# Side-chain swaps in a minibinder against bifunctional adenosylcobalamin biosynthesis protein

This site on bifunctional adenosylcobalamin biosynthesis protein posed a problem of mixed chemistry. Nonpolar side chains lay beside a glycine-rich loop and a cluster of charged residues, so a binder had to cover greasy surface without stranding polar groups away from water.

Target sequence: MQNADISHQGSPDRLTVVTGGARSGKSRFAEGLVRAMARPKVYIATAEGRDDEMRARIAAHRADRAAGGWQTIEAPLDLAGALSDVAPGSAVLLDCATLWLTNILLAGRDLSAETGHLLDALKQSPAEVVIVTNEVGWSIVPENALARQFRDEQGRLNQRLAAQAGRVAVVVAGLPLWLKDPETGTGTGTA

Starting binder sequence: SSYHISSSEFIQIVKDMVKENGYEMKFDKNGDVEIYNPDGELMDPDEQQEFLVDNFEDYVEKHFPDNKKIQEQLMLMFIQFLVERIMSD

The two are predicted to dock like this:
């Protein structure tokens, strides 16, 4: 019998979502997941160099990651293009979707449309992707209309990512809790 | 053309807001922001976040009262500033 699934492109079960609140340890946990895959490591960086000071900070972070064995793709706006540029067989750390969403907001782009493009690109990607996001609704945020719009769109993005992902973890106090994990049947929707 | 507020201009505005409220903003060796209360004590990170959120919009409205483009841009930069602080491990 012929193997029908020798190489899955864009499978949602290659996607892991890591979320949590401020100072939760989520980035360190997500980094550990990527390192454990024992593949070429790609970091998709979302910080935007809007002036010389910011560009210097971005360069310093890029140098630190290179010393840690990461290949960096800088994508403050175009995550879909960055995902398509990842070499086959790579493991990707995308840290973070929340900062990316602020870049989209600052650029005056349609948040809903851009999150749809990201989700499509994640679906099509052949890479093992770990995406870090944030539970912004758990944090103290301004009560103005822009901040409420951002908080709501971030929450909506988190729901869409979680629905598409094969694995979902929330990190609280440095400890991961798997909300969705097919190995244990977690997230099967039992009421 | 689009108005541009540099990262350093934005940070100076935050620093001026902190000072106007009787607090003091400093930077640690890594360039990260630290806020000290009027008693000279370093505030907990959550206290710093609450102080920033409680005061920044009012400051912007007070000092840029007739420039809604600047107010909006500063609030967008502030949202990103807060996200960077809360995304830190």
């Amino acid at each position: 019998m012929q193997n029908a699934d020798i190489s899955h492109q864009g499978s949602p079960d290659r996607l892991t979502v890591v979320t949590g609140g401020a100072r939760s340890g989520k980035s360190r946990f997500a980094e550990g997941l990527v390192r454990a895959m024992a593949r070429p490591k790609v970091y998709i960086a979302t910080a935007e160099g809007r002036d010389d000071e910011m560009r210097a900070r971005i360069a310093a972070h890029r140098a630190d990651r290179a010393a840690g064995g990461w290949q960096t793709i800088e994508a403050p706006l175009d995550l879909a293009g960055a995902l398509s540029d990842v070499a086959p067989g790579s493991a990707v750390l995308l840290d973070c979707a929340t900062l990316w969403l602020t870049n989209i907001l600052l650029a005056g782009r349609d948040l809903s449309a851009e999150t749809g493009h990201l989700l499509d690109a994640l679906k099509q990607s052949p890479a093992e992707v770990v995406i870090v996001t944030n539970e912004v609704g758990w944090s103290i945020v301004p009560e103005n209309a822009l901040a409420r719009q951002f908080r709501d769109e971030q929450g909506r993005l988190n729901q869409r990512l979680a629905a598409q992902a094969g694995r979902v973890a929330v990190v609280v106090a440095g400890l991961p809790l798997w909300l969705k994990d097919p190995e244990t049947g977690t997230g099967t929707g039992t009421a | 053309s689009s108005y541009h507020i540099s990262s350093s201009e934005f940070i100076q505005i935050v620093k001026d807001m902190v000072k106007e409220n009787g607090y003091e903003m400093k930077f640690d060796k890594n360039g990260d922001v630290e806020i000290y209360n009027p008693d000279g004590e370093l505030m907990d990170p959550d206290e710093q976040q609450e102080f920033l959120v409680d005061n920044f919009e009012d400051y912007v409205e007070k000092h840029f009262p007739d420039n809604k483009k600047i107010q909006e841009q500063l609030m967008l930069m502030f949202i990103q500033f807060l996200v960077e602080r809360i995304m830190s491990d």

The 89-residue binder met the target mainly through its second and third helices and its C-terminal tail. Each design carried one swap and was compared with its parent, the best design up to that point. All structures and binding effects described here were computed, not measured.

## Q80S

Q80S, in helix 3, was computed to be unfavorable. Binder Gln80 had hydrogen-bonded to target Arg50, Thr102 and Asn103 while resting against Thr102 and Leu106. Serine only grazed this surface, probably being too short to reach those partners.

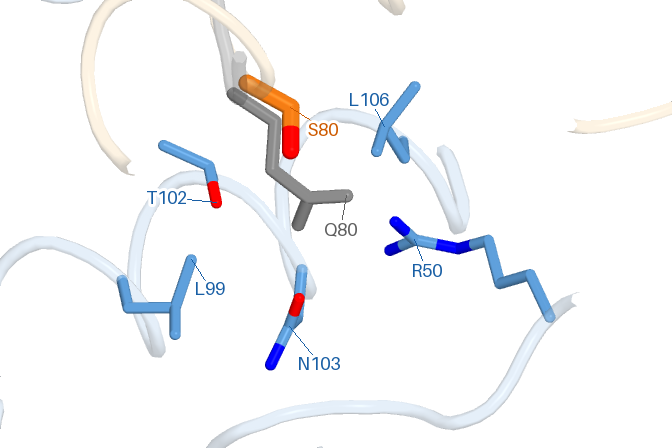
Q80S with target Arg50, Leu99, Thr102, Asn103 and Leu106, showing the old side chain in gray, the new in orange and target residues in blue. Dashes in these pictures mark polar contacts in a single prediction; a bond that most other predictions lack is treated as absent in the text.

## E84L

E84L, also in helix 3, produced no clear predicted change and was not kept. Glutamate had brushed target Met54 and Leu99, whereas leucine settled against Leu99. That extra nonpolar contact was apparently too modest to matter.

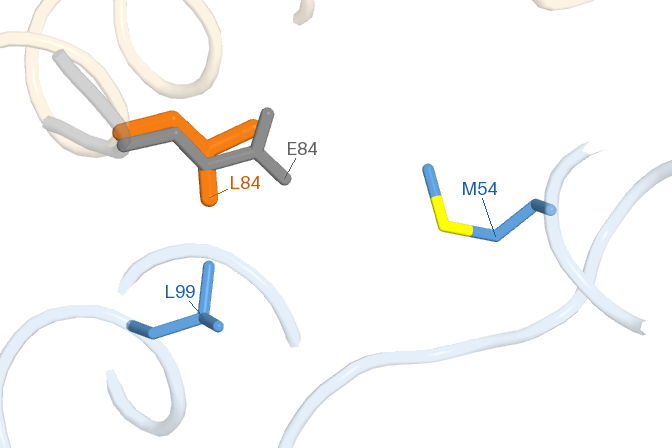
E84L beside target Met54 and Leu99.

## Q80E

Q80E gave a large predicted loss. Glutamate still lay against target Thr102 and Leu106 and formed a salt bridge with Arg50, but the hydrogen bonds to Thr102 and Asn103 disappeared. Binder Asp46 also lost its salt bridge to target Arg23. Unlike an amide, a carboxylate cannot donate hydrogen bonds, and partly burying its charge probably cost more than the new ion pair repaid.

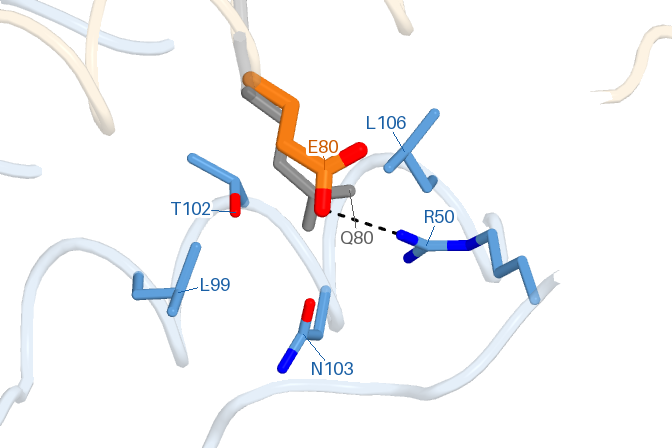
Q80E among target Arg50, Leu99, Thr102, Asn103 and Leu106.

## V53A

With V53A, in helix 2, the modelled interface improved. Valine had contacted the target loop at Ile140, Val141 and Pro142, and alanine retained the latter two. Elsewhere, binder Ser7, Phe27 and Glu84 gained contacts with target Arg50, Glu53 and Met54, respectively, while binder Ile86 and Met87 lost some packing. The smaller, helix-favoring residue may have let the whole binder seat differently. This design became the parent.

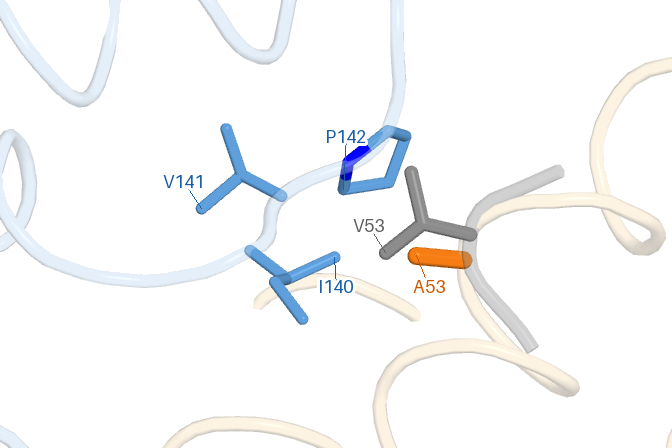
V53A against target Ile140, Val141 and Pro142.

## S88M

The tail swap S88M was computed to be neutral and was not retained. Serine's hydrogen bond to target Arg57 gave way to methionine packing against Cys96 and Leu99, apparently an even trade.

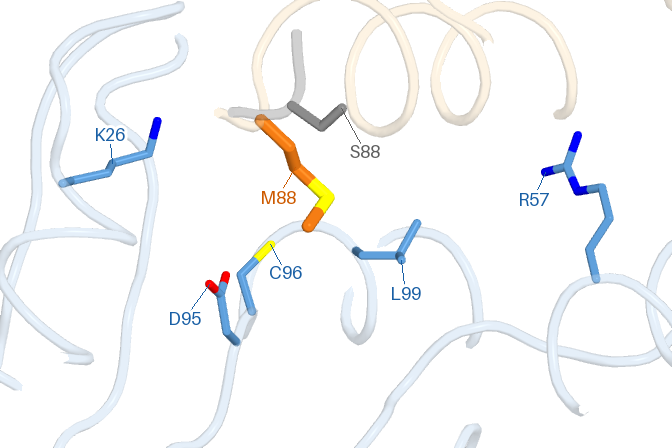
S88M with target Lys26, Arg57, Asp95, Cys96 and Leu99.

## E84F

The modelled interface deteriorated with E84F. In the parent, binder Glu84 touched target Met54 and Leu99 and made a backbone hydrogen bond to Arg57. Phenylalanine kept only the Leu99 contact, and neighboring binder Arg85 lost its salt bridge to target Asp51 and its contact with Met54. Since leucine had been tolerated, albeit in the earlier parent, the ring's bulk seemed a likelier cause than the missing charge.

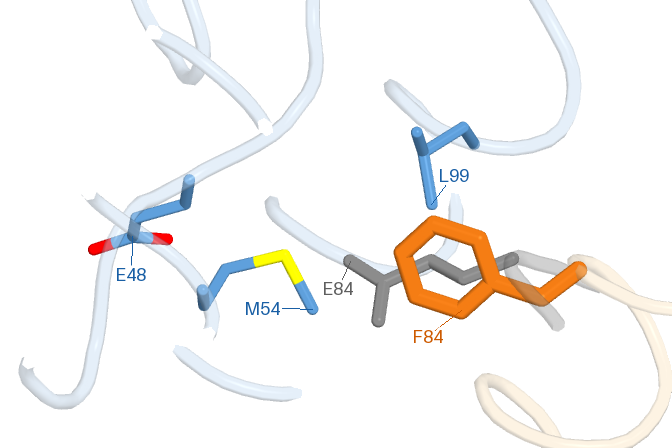
E84F near target Glu48, Met54 and Leu99.

## E72A

E72A, in helix 3, brought neither a predicted gain nor a loss, and the parent stood. Alanine rested on target Leu146, which glutamate had scarcely reached. Contacts gained elsewhere, including binder Leu76 with target Phe150, may have offset those lost at target Ile140 and Val141.

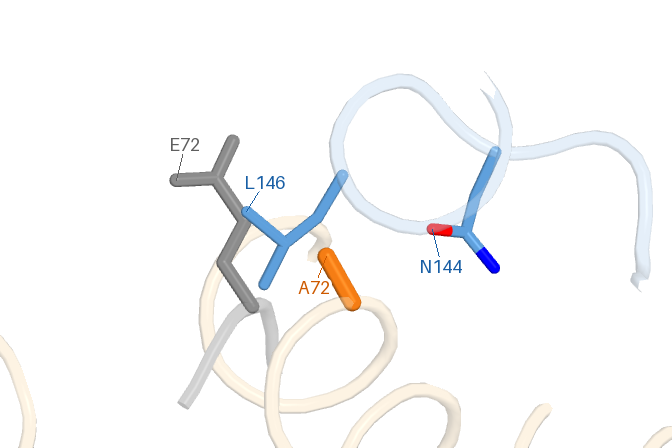
E72A beside target Asn144 and Leu146.

## D89S

D89S, at the binder's C terminus, led to a predicted loss. Aspartate had hydrogen-bonded to the target backbone from Arg23 through Ser27 and paired with the charge of Lys26. Serine made only glancing contact with Arg23 and Gly25. Glycine-rich loops often cradle anions with their backbone NH groups, which would explain why a neutral hydroxyl was a poor substitute.

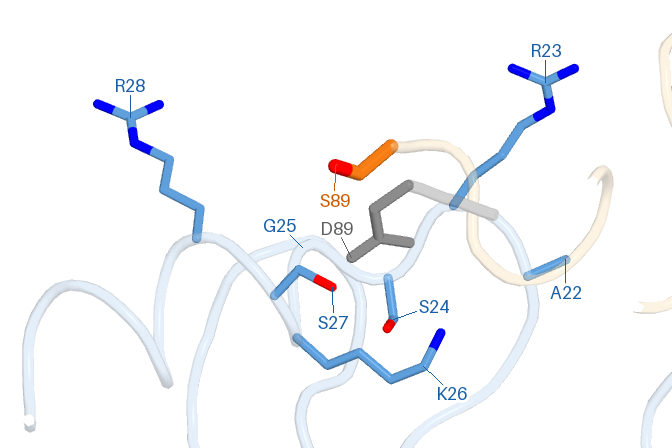
D89S with target residues Ala22 through Arg28.

## K29W

K29W, in a binder loop, left predicted binding about the same and was not carried forward. Lysine had skimmed target Ala56, and tryptophan found no stable partner. Binder Arg85 gained a salt bridge to target Glu53 but also approached the like charge of Arg57. The swapped position was probably too peripheral for a large ring to help.

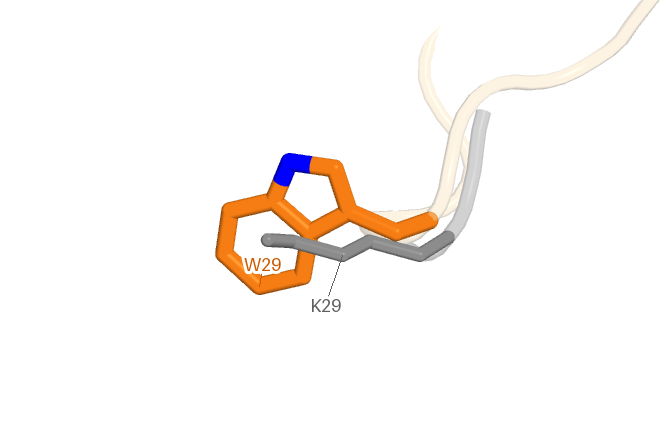
K29W with the old binder overlaid on the new pose and no target residue near enough to draw.

## E50D

E50D, in helix 2, was neutral in the model, so glutamate stayed. The shorter aspartate largely withdrew from target Ile140, suggesting that this contact contributed little. New hydrogen bonds from binder Ser7 and Met87 may also have compensated for lost packing.

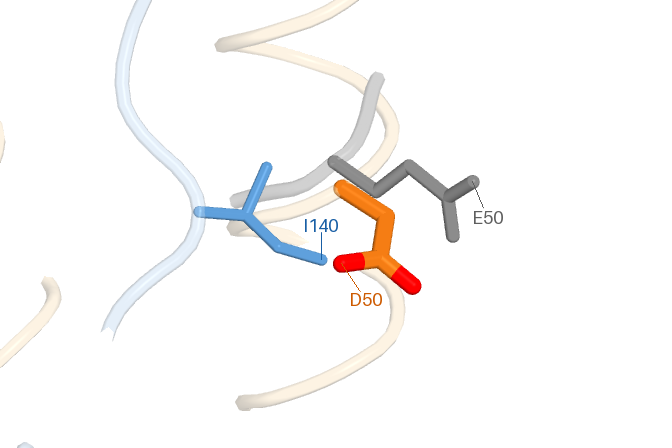
E50D beside target Ile140.

## F78H

F78H, in helix 3, was computed to be unfavorable. Both rings lay against target Pro142, so the local contact alone did not explain the result. However, binder Pro45, Gln49 and Ala53 lost interactions with target Arg23, Ile140 and Val141, respectively. The smaller, more polar ring may have supported helix 2 less well.

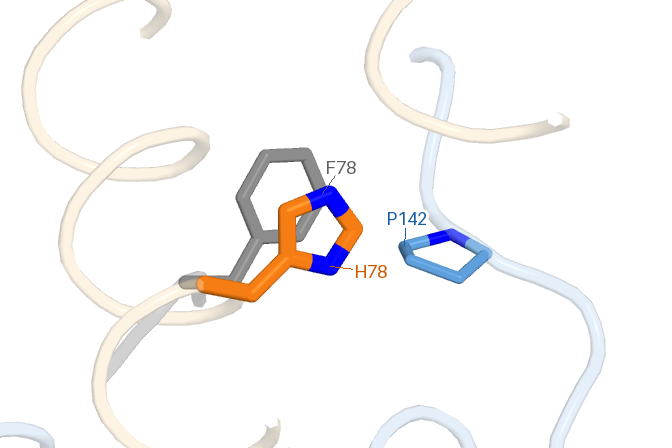
F78H against target Pro142.

## E57Y

Predicted binding held level with E57Y, in helix 2, and the swap was dropped. Tyrosine preserved glutamate's packing against target Asn144 but not its hydrogen bond. Gains elsewhere, including a salt bridge between binder Glu84 and target Arg57, possibly made up the difference.

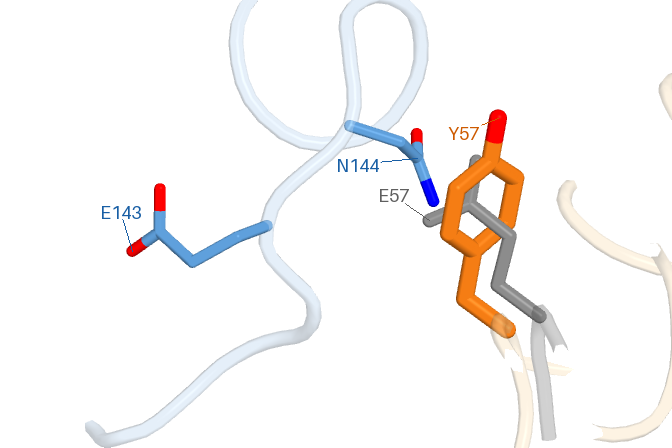
E57Y near target Glu143 and Asn144.

## Q80K

Q80K resulted in a predicted loss. In this parent, binder Gln80 contacted target Leu99, Thr102 and Leu106 and hydrogen-bonded to Thr102 and Asn103. Lysine kept the Thr102 packing and the Asn103 bond but left both leucines, and binder Arg85 lost its salt bridge to target Asp51. Together with Q80E, this suggested that the partly nonpolar patch suited neither charge.

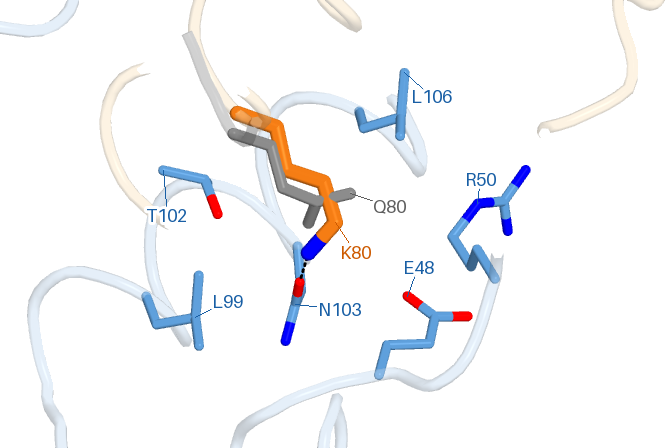
Q80K among target Glu48, Arg50, Leu99, Thr102, Asn103 and Leu106.

## Q80H

Q80H yielded a predicted gain. Histidine preserved glutamine's packing against target Leu99, Thr102 and Leu106 and its hydrogen bond to Asn103. It gave up the bond to Thr102 but added packing against Asn103, and binder Ser7 gained a hydrogen bond to target Asp51. A flat, largely uncharged imidazole plausibly covered the nonpolar surface while still satisfying a polar partner. This design became the parent.

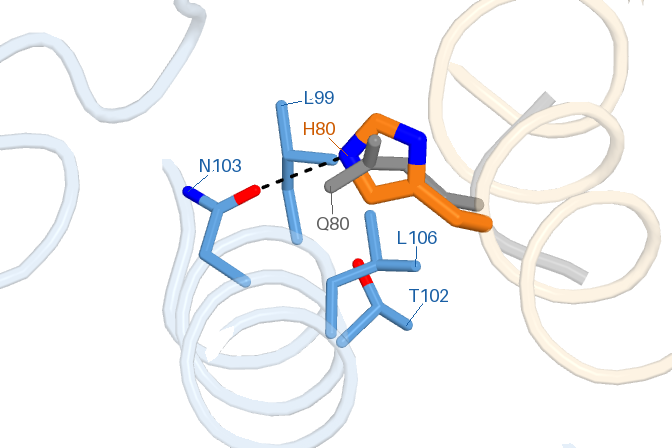
Q80H against target Leu99, Thr102, Asn103 and Leu106.

## S88M on V53A/Q80H

On the new parent, S88M again made no appreciable predicted difference and was not kept. As before, methionine exchanged the hydrogen bond to target Arg57 for contact with Cys96 and Leu99. The backbone hydrogen bond between binder Asn30 and target Arg57 was also lost.

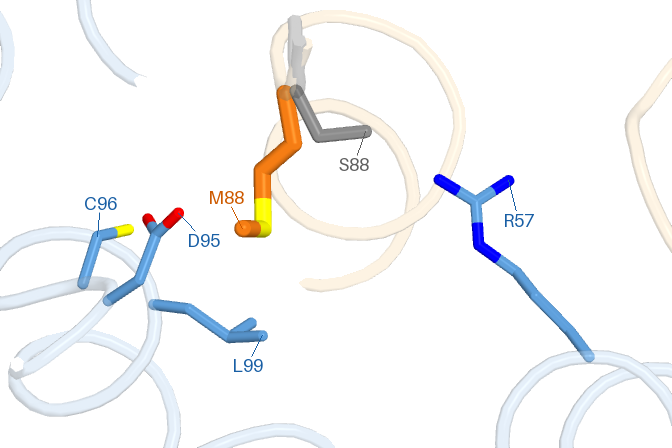
S88M with target Arg57, Asp95, Cys96 and Leu99.

## E72D

E72D was computed to be neutral, leaving the parent in place. Both acids touched target Leu146, consistent with the tolerance seen for alanine. The backbone bond between binder Asn30 and target Arg57 disappeared here too, without evident cost.

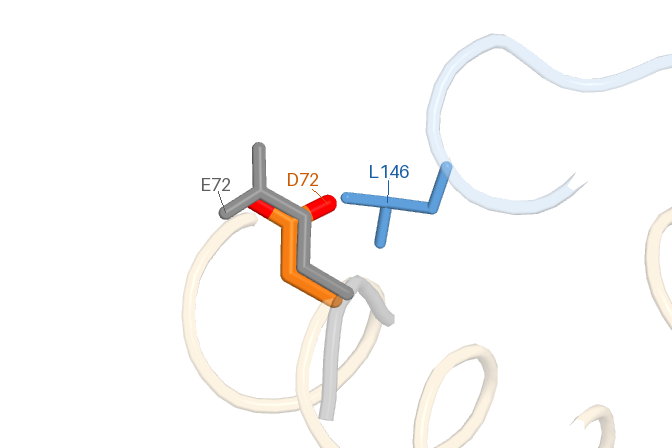
E72D beside target Leu146.

## V53A/Q80H

The best design overall was V53A/Q80H, which showed a large predicted gain over the starting binder and a confidently modelled interface.

Final binder sequence: SSYHISSSEFIQIVKDMVKENGYEMKFDKNGDVEIYNPDGELMDPDEQQEFLADNFEDYVEKHFPDNKKIQEQLMLMFIHFLVERIMSD

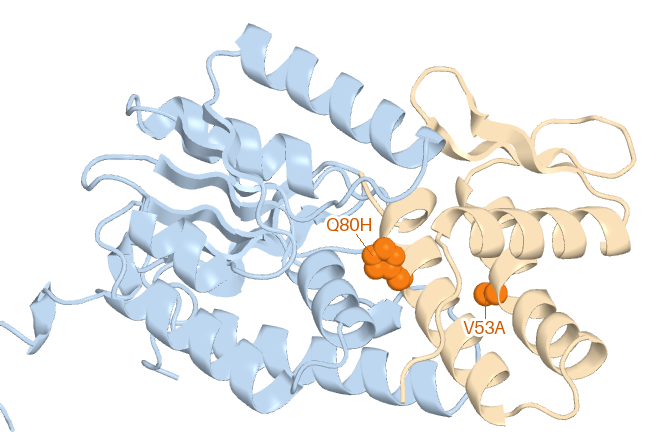
The final complex, with the target in pale blue, the binder in pale orange and the V53A/Q80H side chains as orange spheres.

## What the predictions favored

Helix 3 carried the nonpolar center of the modelled interface. Binder Leu76, Ile79 and Val83 covered a target surface that included Leu99, Leu105, Leu106, Leu146 and Phe150, while binder Met75, Phe78 and Leu82 surrounded target Pro142. Of these binder residues only Phe78 was varied, and it was preferred to histidine. Around this center, binder Asp32, Asp46 and Arg85, also unvaried, formed salt bridges with target Arg57, Arg23 and Asp51, respectively.

The predictions favored a largely neutral, hydrogen-bonding side chain at binder position 80, big enough to span target Leu99, Asn103 and Leu106, with histidine the best of those tried. They also favored a small alanine at position 53, facing the target loop around Val141, and a carboxylate at position 89 for the glycine-rich loop and target Lys26. The swaps tried at binder positions 29, 50, 57, 72 and 88 made little difference, even when they added nonpolar contact. The choices to avoid were a short or charged residue at position 80, especially glutamate, a bulky phenylalanine at 84, a polar ring at 78 and removal of the acidic side chain at 89.